Mutations in a nanobody designed against muconolactone delta-isomerase

Target, muconolactone delta-isomerase from Actinomycetes: MREFLVQITTTVPEGTAQEEVDRRRADEAVRARELAATGNLARLWRPVGESRSIGVWRAADEAELREKVLGTLPLSPWMSFDVTALDPHPNDPGPAKG

Starting nanobody (VHH): EVQLVESGGGVVQPGRSLRLSCAASGFSLSYGHSSWVRQAPGKGLEWIGDIFLWGKTYYNPSLKSLVTISRDDSTNTLYLQMNSLRAEDTAIYYCAKRFFTSKGSITLWGKGTLVTVSS

Predicted complex (target, then binder):
């Protein structure tokens, strides 16, 4: 699978029932755990002082990432995604042992 | 070509139940999410609910007790079950699928199916 840097901004429309927002947020946490288990979600952070998210995601390609991974998030009707495809960097201290 | 085609509408008496269908072709309903939306005469669009992967659903709270959305992945068909129909449920009912693209999103709409609740 390829890795992607994804920034997610969630904007809840004015007038959306709080019950719906709360339920989708709770389900989002469950869905994120499922996606972590399948390897589609590797890392997830919030910038300090901000509610948007930044994460490392995995899929075969960007189209699959958008439709089969990100588009399955319960909050996706209210989300925008900023996606940057990533390649390994020669100075990455990651999985290689040196 | 991609399309959504609703069916199952018609005239029905108050208090009855009705199941609408939405057949998808050219793409799979199994991924992303899909929605039912309705438009009563002279009114704006009213969101009914969404269905996601594994059949997870979210409903408009005002309709939650009256409707059930389901999907049959083997036939690529979305369903809307409506119970205890009232005159105010008279509307054109649409299914919709949102696709996320690099430039944002686009929504595919069906042609709609008319449900008239009349005694």
């Amino acid at each position: 699978m390829r890795e992607f840097l994804v920034q997610i901004t969630t904007t809840v429309p004015e007038g959306t029932a709080q019950e719906e927002v709360d339920r989708r947020r709770a389900d989002e946490a469950v869905r994120a755990r499922e996606l972590a288990a399948t390897g589609n979600l590797a890392r997830l952070w919030r910038p300090v002082g901000e509610s948007r998210s930044i994460g490392v995601w995995r899929a075969a390609d960007e189209a699959e990432l958008r439709e089969k991974v990100l588009g399955t998030l319960p909050l996706s009707p209210w989300m925008s995604f900023d996606v940057t495809a990533l390649d390994p960097h020669p100075n990455d201290p990651g999985p290689a042992k040196g | 070509e991609v399309q959504l085609v609703e069916s199952g509408g018609g005239v029905v008496q108050p208090g009855r139940s009705l199941r609408l269908s939405c057949a998808a072709s050219g793409f799979s309903l199994s991924y992303g999410h899909s929605s039912w939306v309705r438009q009563a005469p002279g009114k704006g669009l009213e969101w009914i609910g969404d269905i996601f992967l594994w059949g997870k659903t979210y409903y408009n709270p005002s309709l939650k007790s009256l409707v059930t959305i389901s999907r049959d992945d083997s036939t690529n068909t979305l369903y809307l079950q409506m119970n205890s129909l009232r005159a105010e449920d008279t509307a054109i009912y649409y299914c919709a699928k949102r696709f996320f693209t690099s430039k944002g999103s686009i929504t595919l709409w069906g042609k709609g199916t008319l449900v008239t609740v009349s005694s």

The site on the target includes a helical stretch bearing E20, R23, R24, D27 and R31, and a second helical region bearing E62, R66, E67, K68, G71 and T72. The latter leads into a loop containing L73, P74, S76 and P77, followed by strand residues M79 and F81. The surface thus combines charged helices with an uncharged, proline-containing loop. Residues are numbered sequentially along each chain, not by an antibody scheme.

All structures and binding effects described here are computed predictions, and none is an experimental finding. Each variant is made from, and compared with, the working design, meaning the best design up to that point, beginning with the starting nanobody.

1. If the binder undergoes K56R, its complex with the target is predicted to form more readily. In CDR2, K56 makes a salt bridge with target D27, whereas R56 lies against the same aspartate. Arginine keeps the positive charge and ends in a broad, flat guanidinium group, which may cover this part of the helix better than the amine of lysine. K56R enters the working design.

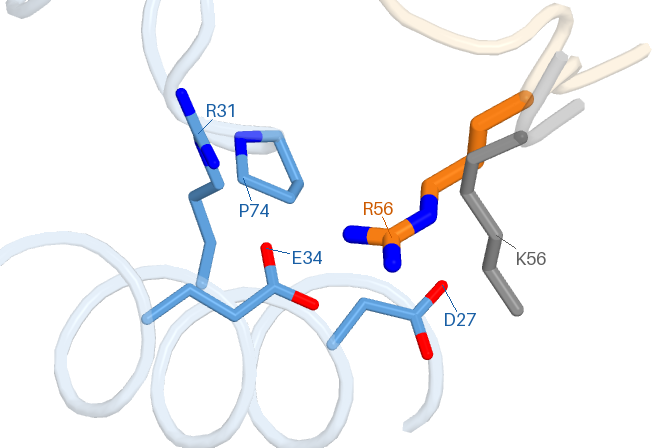
K56R beside target D27, R31, E34 and P74, with the old side chain gray, the new one orange and target residues blue, as in all close-ups. Each close-up shows one of several predicted models, with close polar atoms joined by dashes; the text follows the consensus of the predictions, so the two can differ.

2. In brief, the prediction for R98W is far worse. R98 in CDR3 donates a hydrogen bond to the backbone of target P77. With tryptophan there, the binder cannot be placed reliably on the target, so no new contacts can be described. A rigid double ring may not fit a space that accepts a flexible chain. The working design keeps R98.

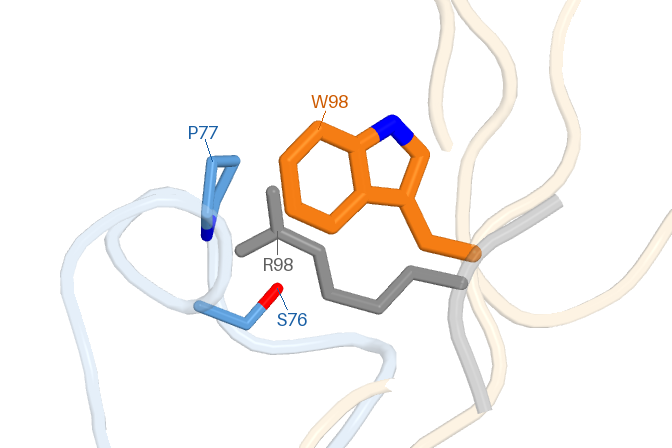
R98W with target S76 and P77.

3. Set against the working design, the D50W variant is expected to bind far more weakly. D50 in CDR2 forms a salt bridge with target R24, and the mutant has no dependable binding geometry. Tryptophan both removes the negative charge and adds considerable bulk, either of which could be responsible. D50 is retained.

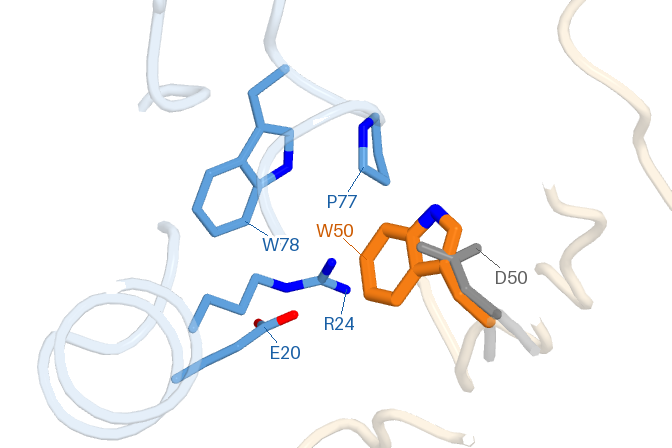
D50W among target E20, R24, P77 and W78.

4. Predicted affinity after F52E stands far below that of the working design. The CDR2 ring of F52 rests on target T72, L73, P74 and P77, where the helix gives way to the loop. No convincing complex emerges with glutamate. The likely cause is that a carboxylate must shed water to meet this largely nonpolar patch and cannot replace the aromatic packing. F52 stays.

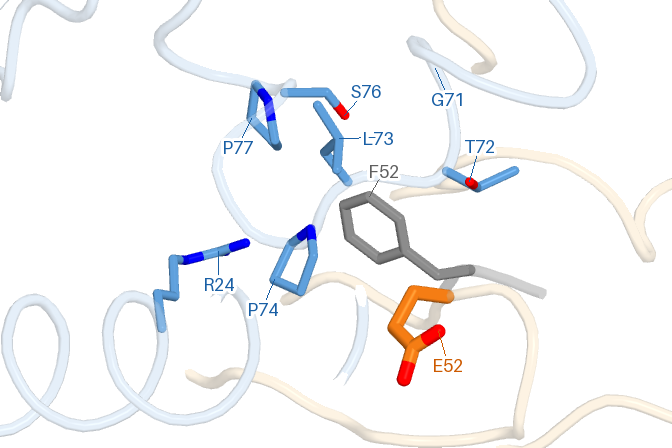
F52E facing target T72, L73, P74, P77 and neighboring residues.

5. Relative to the working design, R98M is predicted to bind better. The hydrogen bond from R98 to the backbone of target P77 gives way to packing of M98 against that proline, and binder H33 loses its hydrogen bond to the backbone of target G71. Taken with variant 2, this suggests that position 98 suits a nonpolar side chain provided it is slender and flexible. R98M is carried forward.

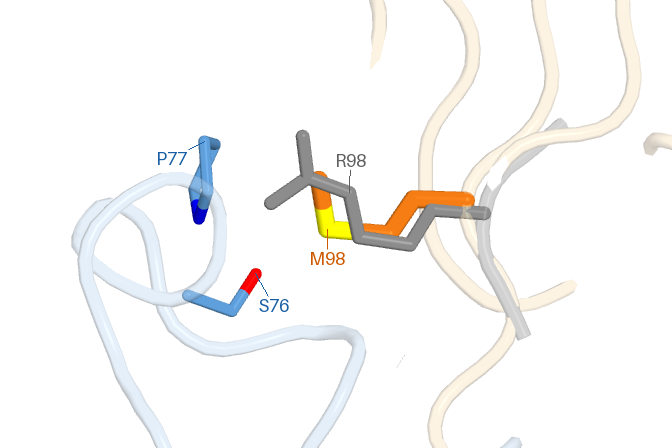
R98M with target S76 and P77.

6. Per the model, binding after S102L moves upward from that of the working design. S102 in CDR3 only grazes target E62 and R66, while L102 settles against target E62 and A63. Leucine probably has the reach to cover the alanine methyl group and the aliphatic part of the glutamate. The working design now carries K56R, R98M and S102L.

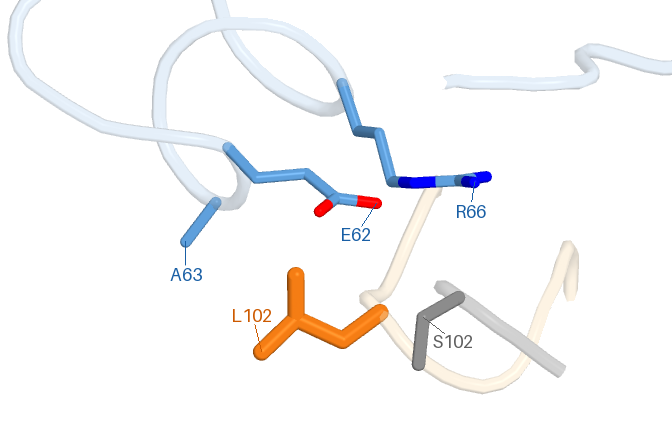
S102L near target E62, A63 and R66.

7. With T101Q, the complex is expected to form far less readily. T101 in CDR3 has only marginal contact with target R66, whereas Q101 makes a backbone hydrogen bond to it. Binder G32 also gains a main-chain hydrogen bond with target E67. However, binder L102 comes away from target E62, and framework K64 loses a salt bridge with target E19. The β-branched threonine may help set the loop's shape. T101 is kept.

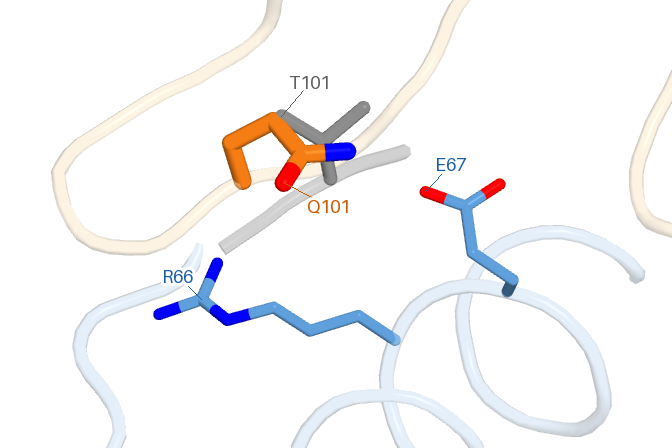
T101Q beside target R66 and E67.

8. The computed verdict on L102W is much worse. Leucine's packing on target E62 and A63 is replaced by a glancing contact with target E62 and R66. Binder R56 loses a salt bridge that it makes with target D27 in the working design, although binder G32 gains the main-chain bond with target E67. The indole seems too large to sit where leucine does, and the mutation is set aside.

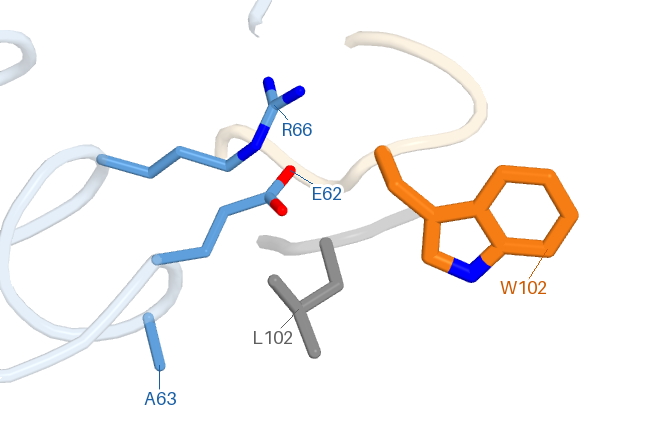
L102W near target E62, A63 and R66.

9. The variant combining D50S and Y58T is modelled to bind far more weakly than the working design. Beforehand, D50 pairs with target R24, while Y58, also in CDR2, lies across target R23, R24 and D27 and hydrogen-bonds to D27. The double mutant finds no well-defined position on the target. Serine lacks the charge and threonine the reach for these contacts, but their separate effects are unresolved. Neither is adopted.

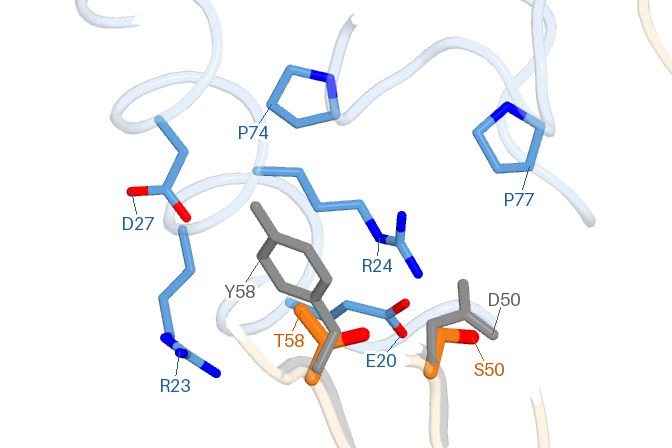
D50S and Y58T, with the variant laid onto the earlier design's pose, near target R23, R24, D27 and P74.

10. Modelled affinity after F100V falls far below that of the working design. F100 in CDR3 contacts target R66, G71, S76 and F81 and makes a backbone hydrogen bond to target E67. V100 still meets R66, G71 and F81 but loses S76 and the hydrogen bond, while binder M98 picks up contact with target S76. Valine probably underfills the space, implying that hydrophobicity alone is insufficient here. F100 remains.

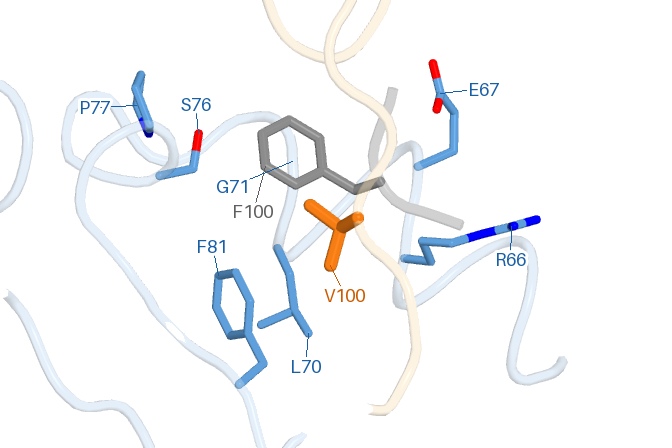
F100V among target R66, E67, G71, S76, F81 and nearby residues.

11. Compared with the working design, F99D is predicted to bind far worse. F99 in CDR3 merely brushes target E67, yet the aspartate variant yields no trustworthy arrangement of the two proteins. Repulsion from that glutamate is possible, as is loss of a ring that supports the binder's own loop. The sparse contacts cannot settle the cause. F99 is retained.

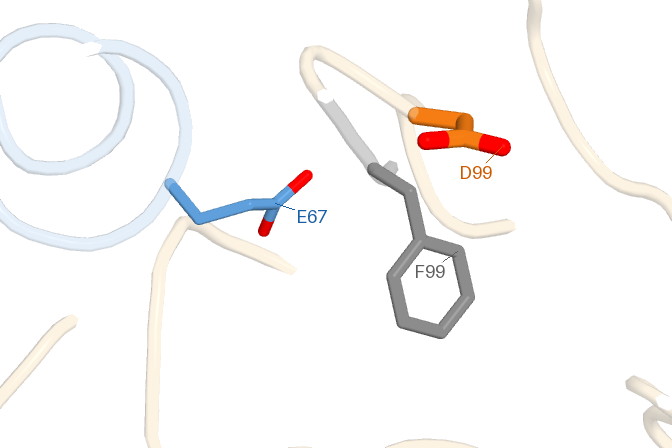
F99D with target E67.

12. After T101E and L102Y together, computed binding moves sharply downward. E101 makes a backbone hydrogen bond to target R66, which threonine scarcely reaches, while Y102 gives up leucine's packing on target E62 and A63 and only skims R66. Binder G32 gains a main-chain bond with target E67, binder F99 packs against that same residue, and binder H33 meets target S76. These added contacts do not explain the decline, and neither mutation can be blamed alone. Both are dropped.

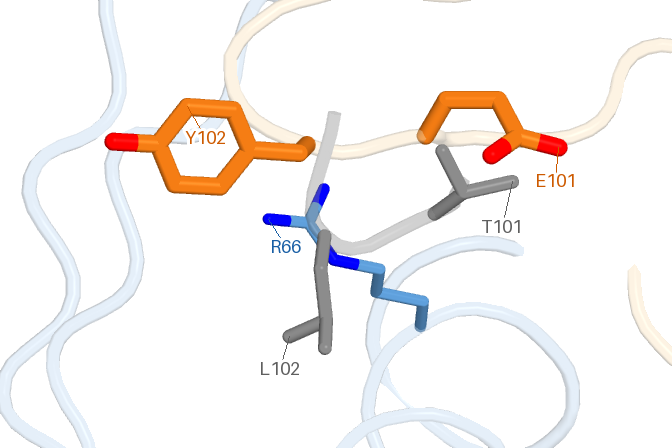
T101E and L102Y near target R66, with the old binder laid onto the new pose.

13. If the binder takes H33V, the complex is predicted to form about as readily as before. Histidine and valine both rest against target P77 from this CDR1 position. Elsewhere, binder W54 gains contact with target R31, while binder R56 loses its packing and salt bridge with target D27. The imidazole appears dispensable, but with no net gain the working design is unchanged.

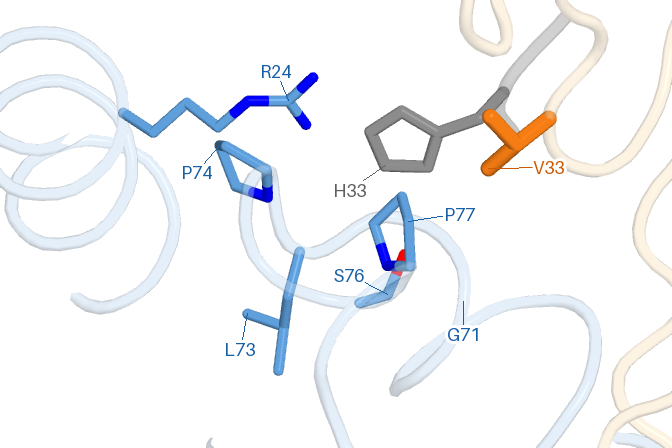
H33V facing target G71, P74, S76, P77 and adjacent residues.

14. For D50S with L102G, the modelled result is, in short, far worse. S50 makes no persistent contact in place of the salt bridge with target R24, and G102 hardly reaches target R66, having lost leucine's packing on target E62 and A63. Glycine may also loosen CDR3. Because separate parts of the interface change at once, the cost cannot be apportioned. Neither mutation is kept.

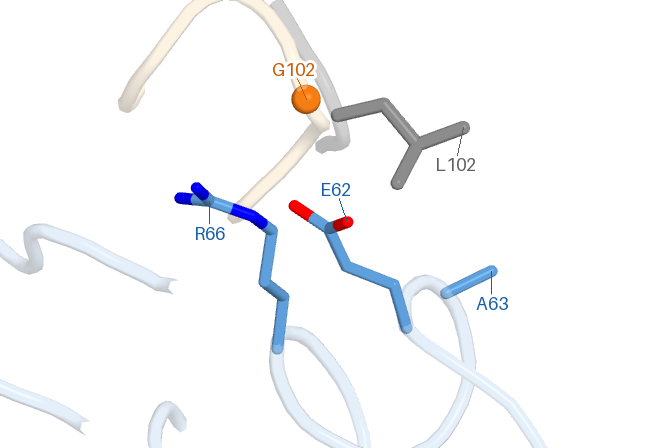
L102G near target E62, A63 and R66.

15. Against the working design, the variant with H33F and D50G is expected to bind more weakly. F33 lies on target P77 as histidine does, but G50 has no stable target contact, so the salt bridge to target R24 disappears. Binder K64 also loses its pairing with target E19. The decline is consistent with the other replacements of D50, although the contribution of F33 is unknown. The pair is not carried forward.

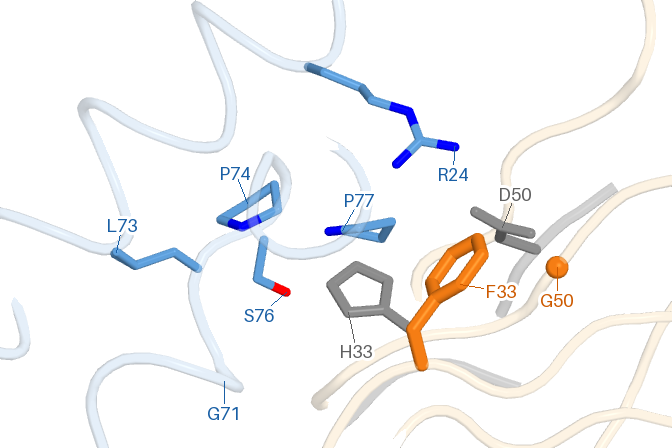
H33F and D50G with target R24, G71, P74, S76 and P77.

16. Computed affinity after F99L lies far below that of the working design. Both side chains make only faint contact with target E67, but binder R56 loses its packing on target D27 and binder K64 its salt bridge with target E19. Since uncharged leucine also fares badly, repulsion cannot be the whole explanation at position 99. The aromatic ring may instead brace CDR3 or help orient the binder. F99 stays.

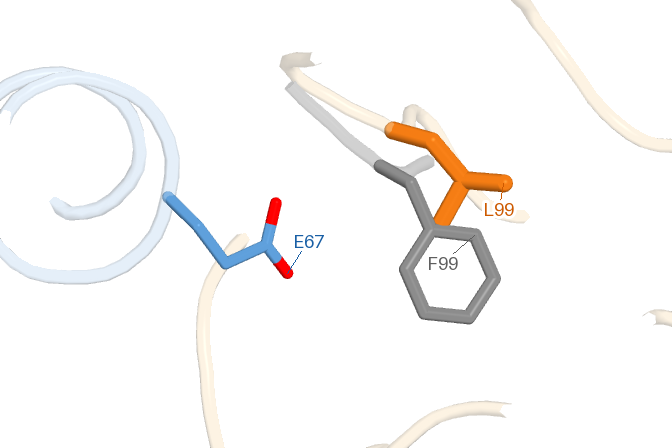
F99L with target E67.

17. Relative to the working design, H33A with L102S is predicted to bind better. H33 packs against target P77, whereas A33 only lightly meets target G71, S76 and P77. S102 trades leucine's packing on target E62 and A63 for slight contact with E62 and R66. Binder Y31 gains contact with target T72, and binder F100 stops packing on target R66 as its backbone hydrogen bond moves from target E67 to R66. Because L102S restores the starting residue, this variant differs from variant 5 only by H33A, which points to alanine as the source of the gain. A small side chain may let the neighboring loops settle more favorably. Both mutations are adopted.

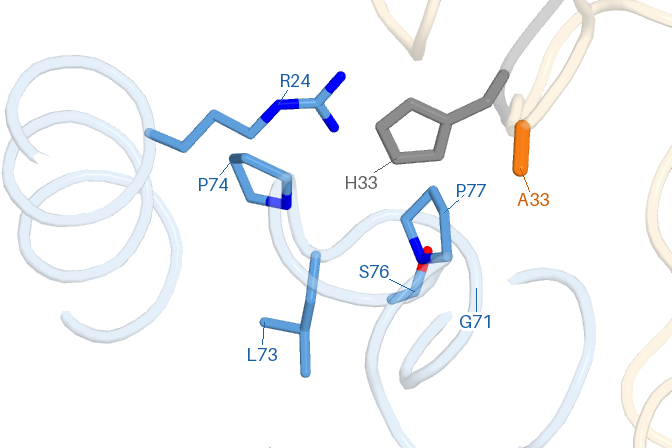
H33A facing target G71, S76, P77 and adjacent residues.

Variant 17 is the best design overall and is predicted to bind far better than the starting nanobody, with a confidently modelled interface. It differs from the start by H33A, K56R and R98M.

Final nanobody: EVQLVESGGGVVQPGRSLRLSCAASGFSLSYGASSWVRQAPGKGLEWIGDIFLWGRTYYNPSLKSLVTISRDDSTNTLYLQMNSLRAEDTAIYYCAKMFFTSKGSITLWGKGTLVTVSS

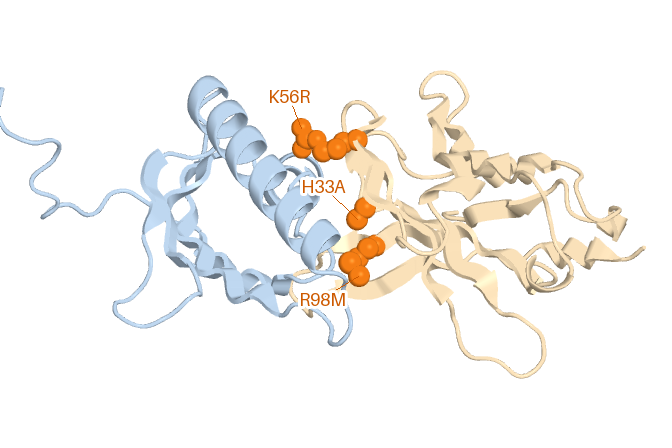
The whole final complex, with the target pale blue, the binder pale orange and the side chains from H33A, K56R and R98M as orange spheres.

The predictions favor a binder that covers the target's loop and its surroundings with nonpolar side chains. Binder F52 lies on target T72, L73, P74 and P77, binder F100 on target G71, S76 and F81, and the flexible M98 on target P77. Binder Y31 and L53 extend this packing over target T72, and a small alanine is preferred at binder position 33.

Along the charged helices, the favored design offers complementary partners: binder D50 for target R24, binder R56 for target D27, and binder K97 for target E67. Binder Y58 adds an aromatic surface and a hydrogen bond to target D27, although it is never varied alone, and K97 is not varied at all. In CDR3, the predictions also favor keeping F99 and T101 despite their modest side-chain contacts, while position 102 accommodates serine or leucine.

The changes to avoid in the binder, according to the predictions, are tryptophan at 50, 98 or 102, an acidic residue at 52 or 99, loss of the acid at 50, and a smaller aliphatic group in place of the ring at 99 or 100.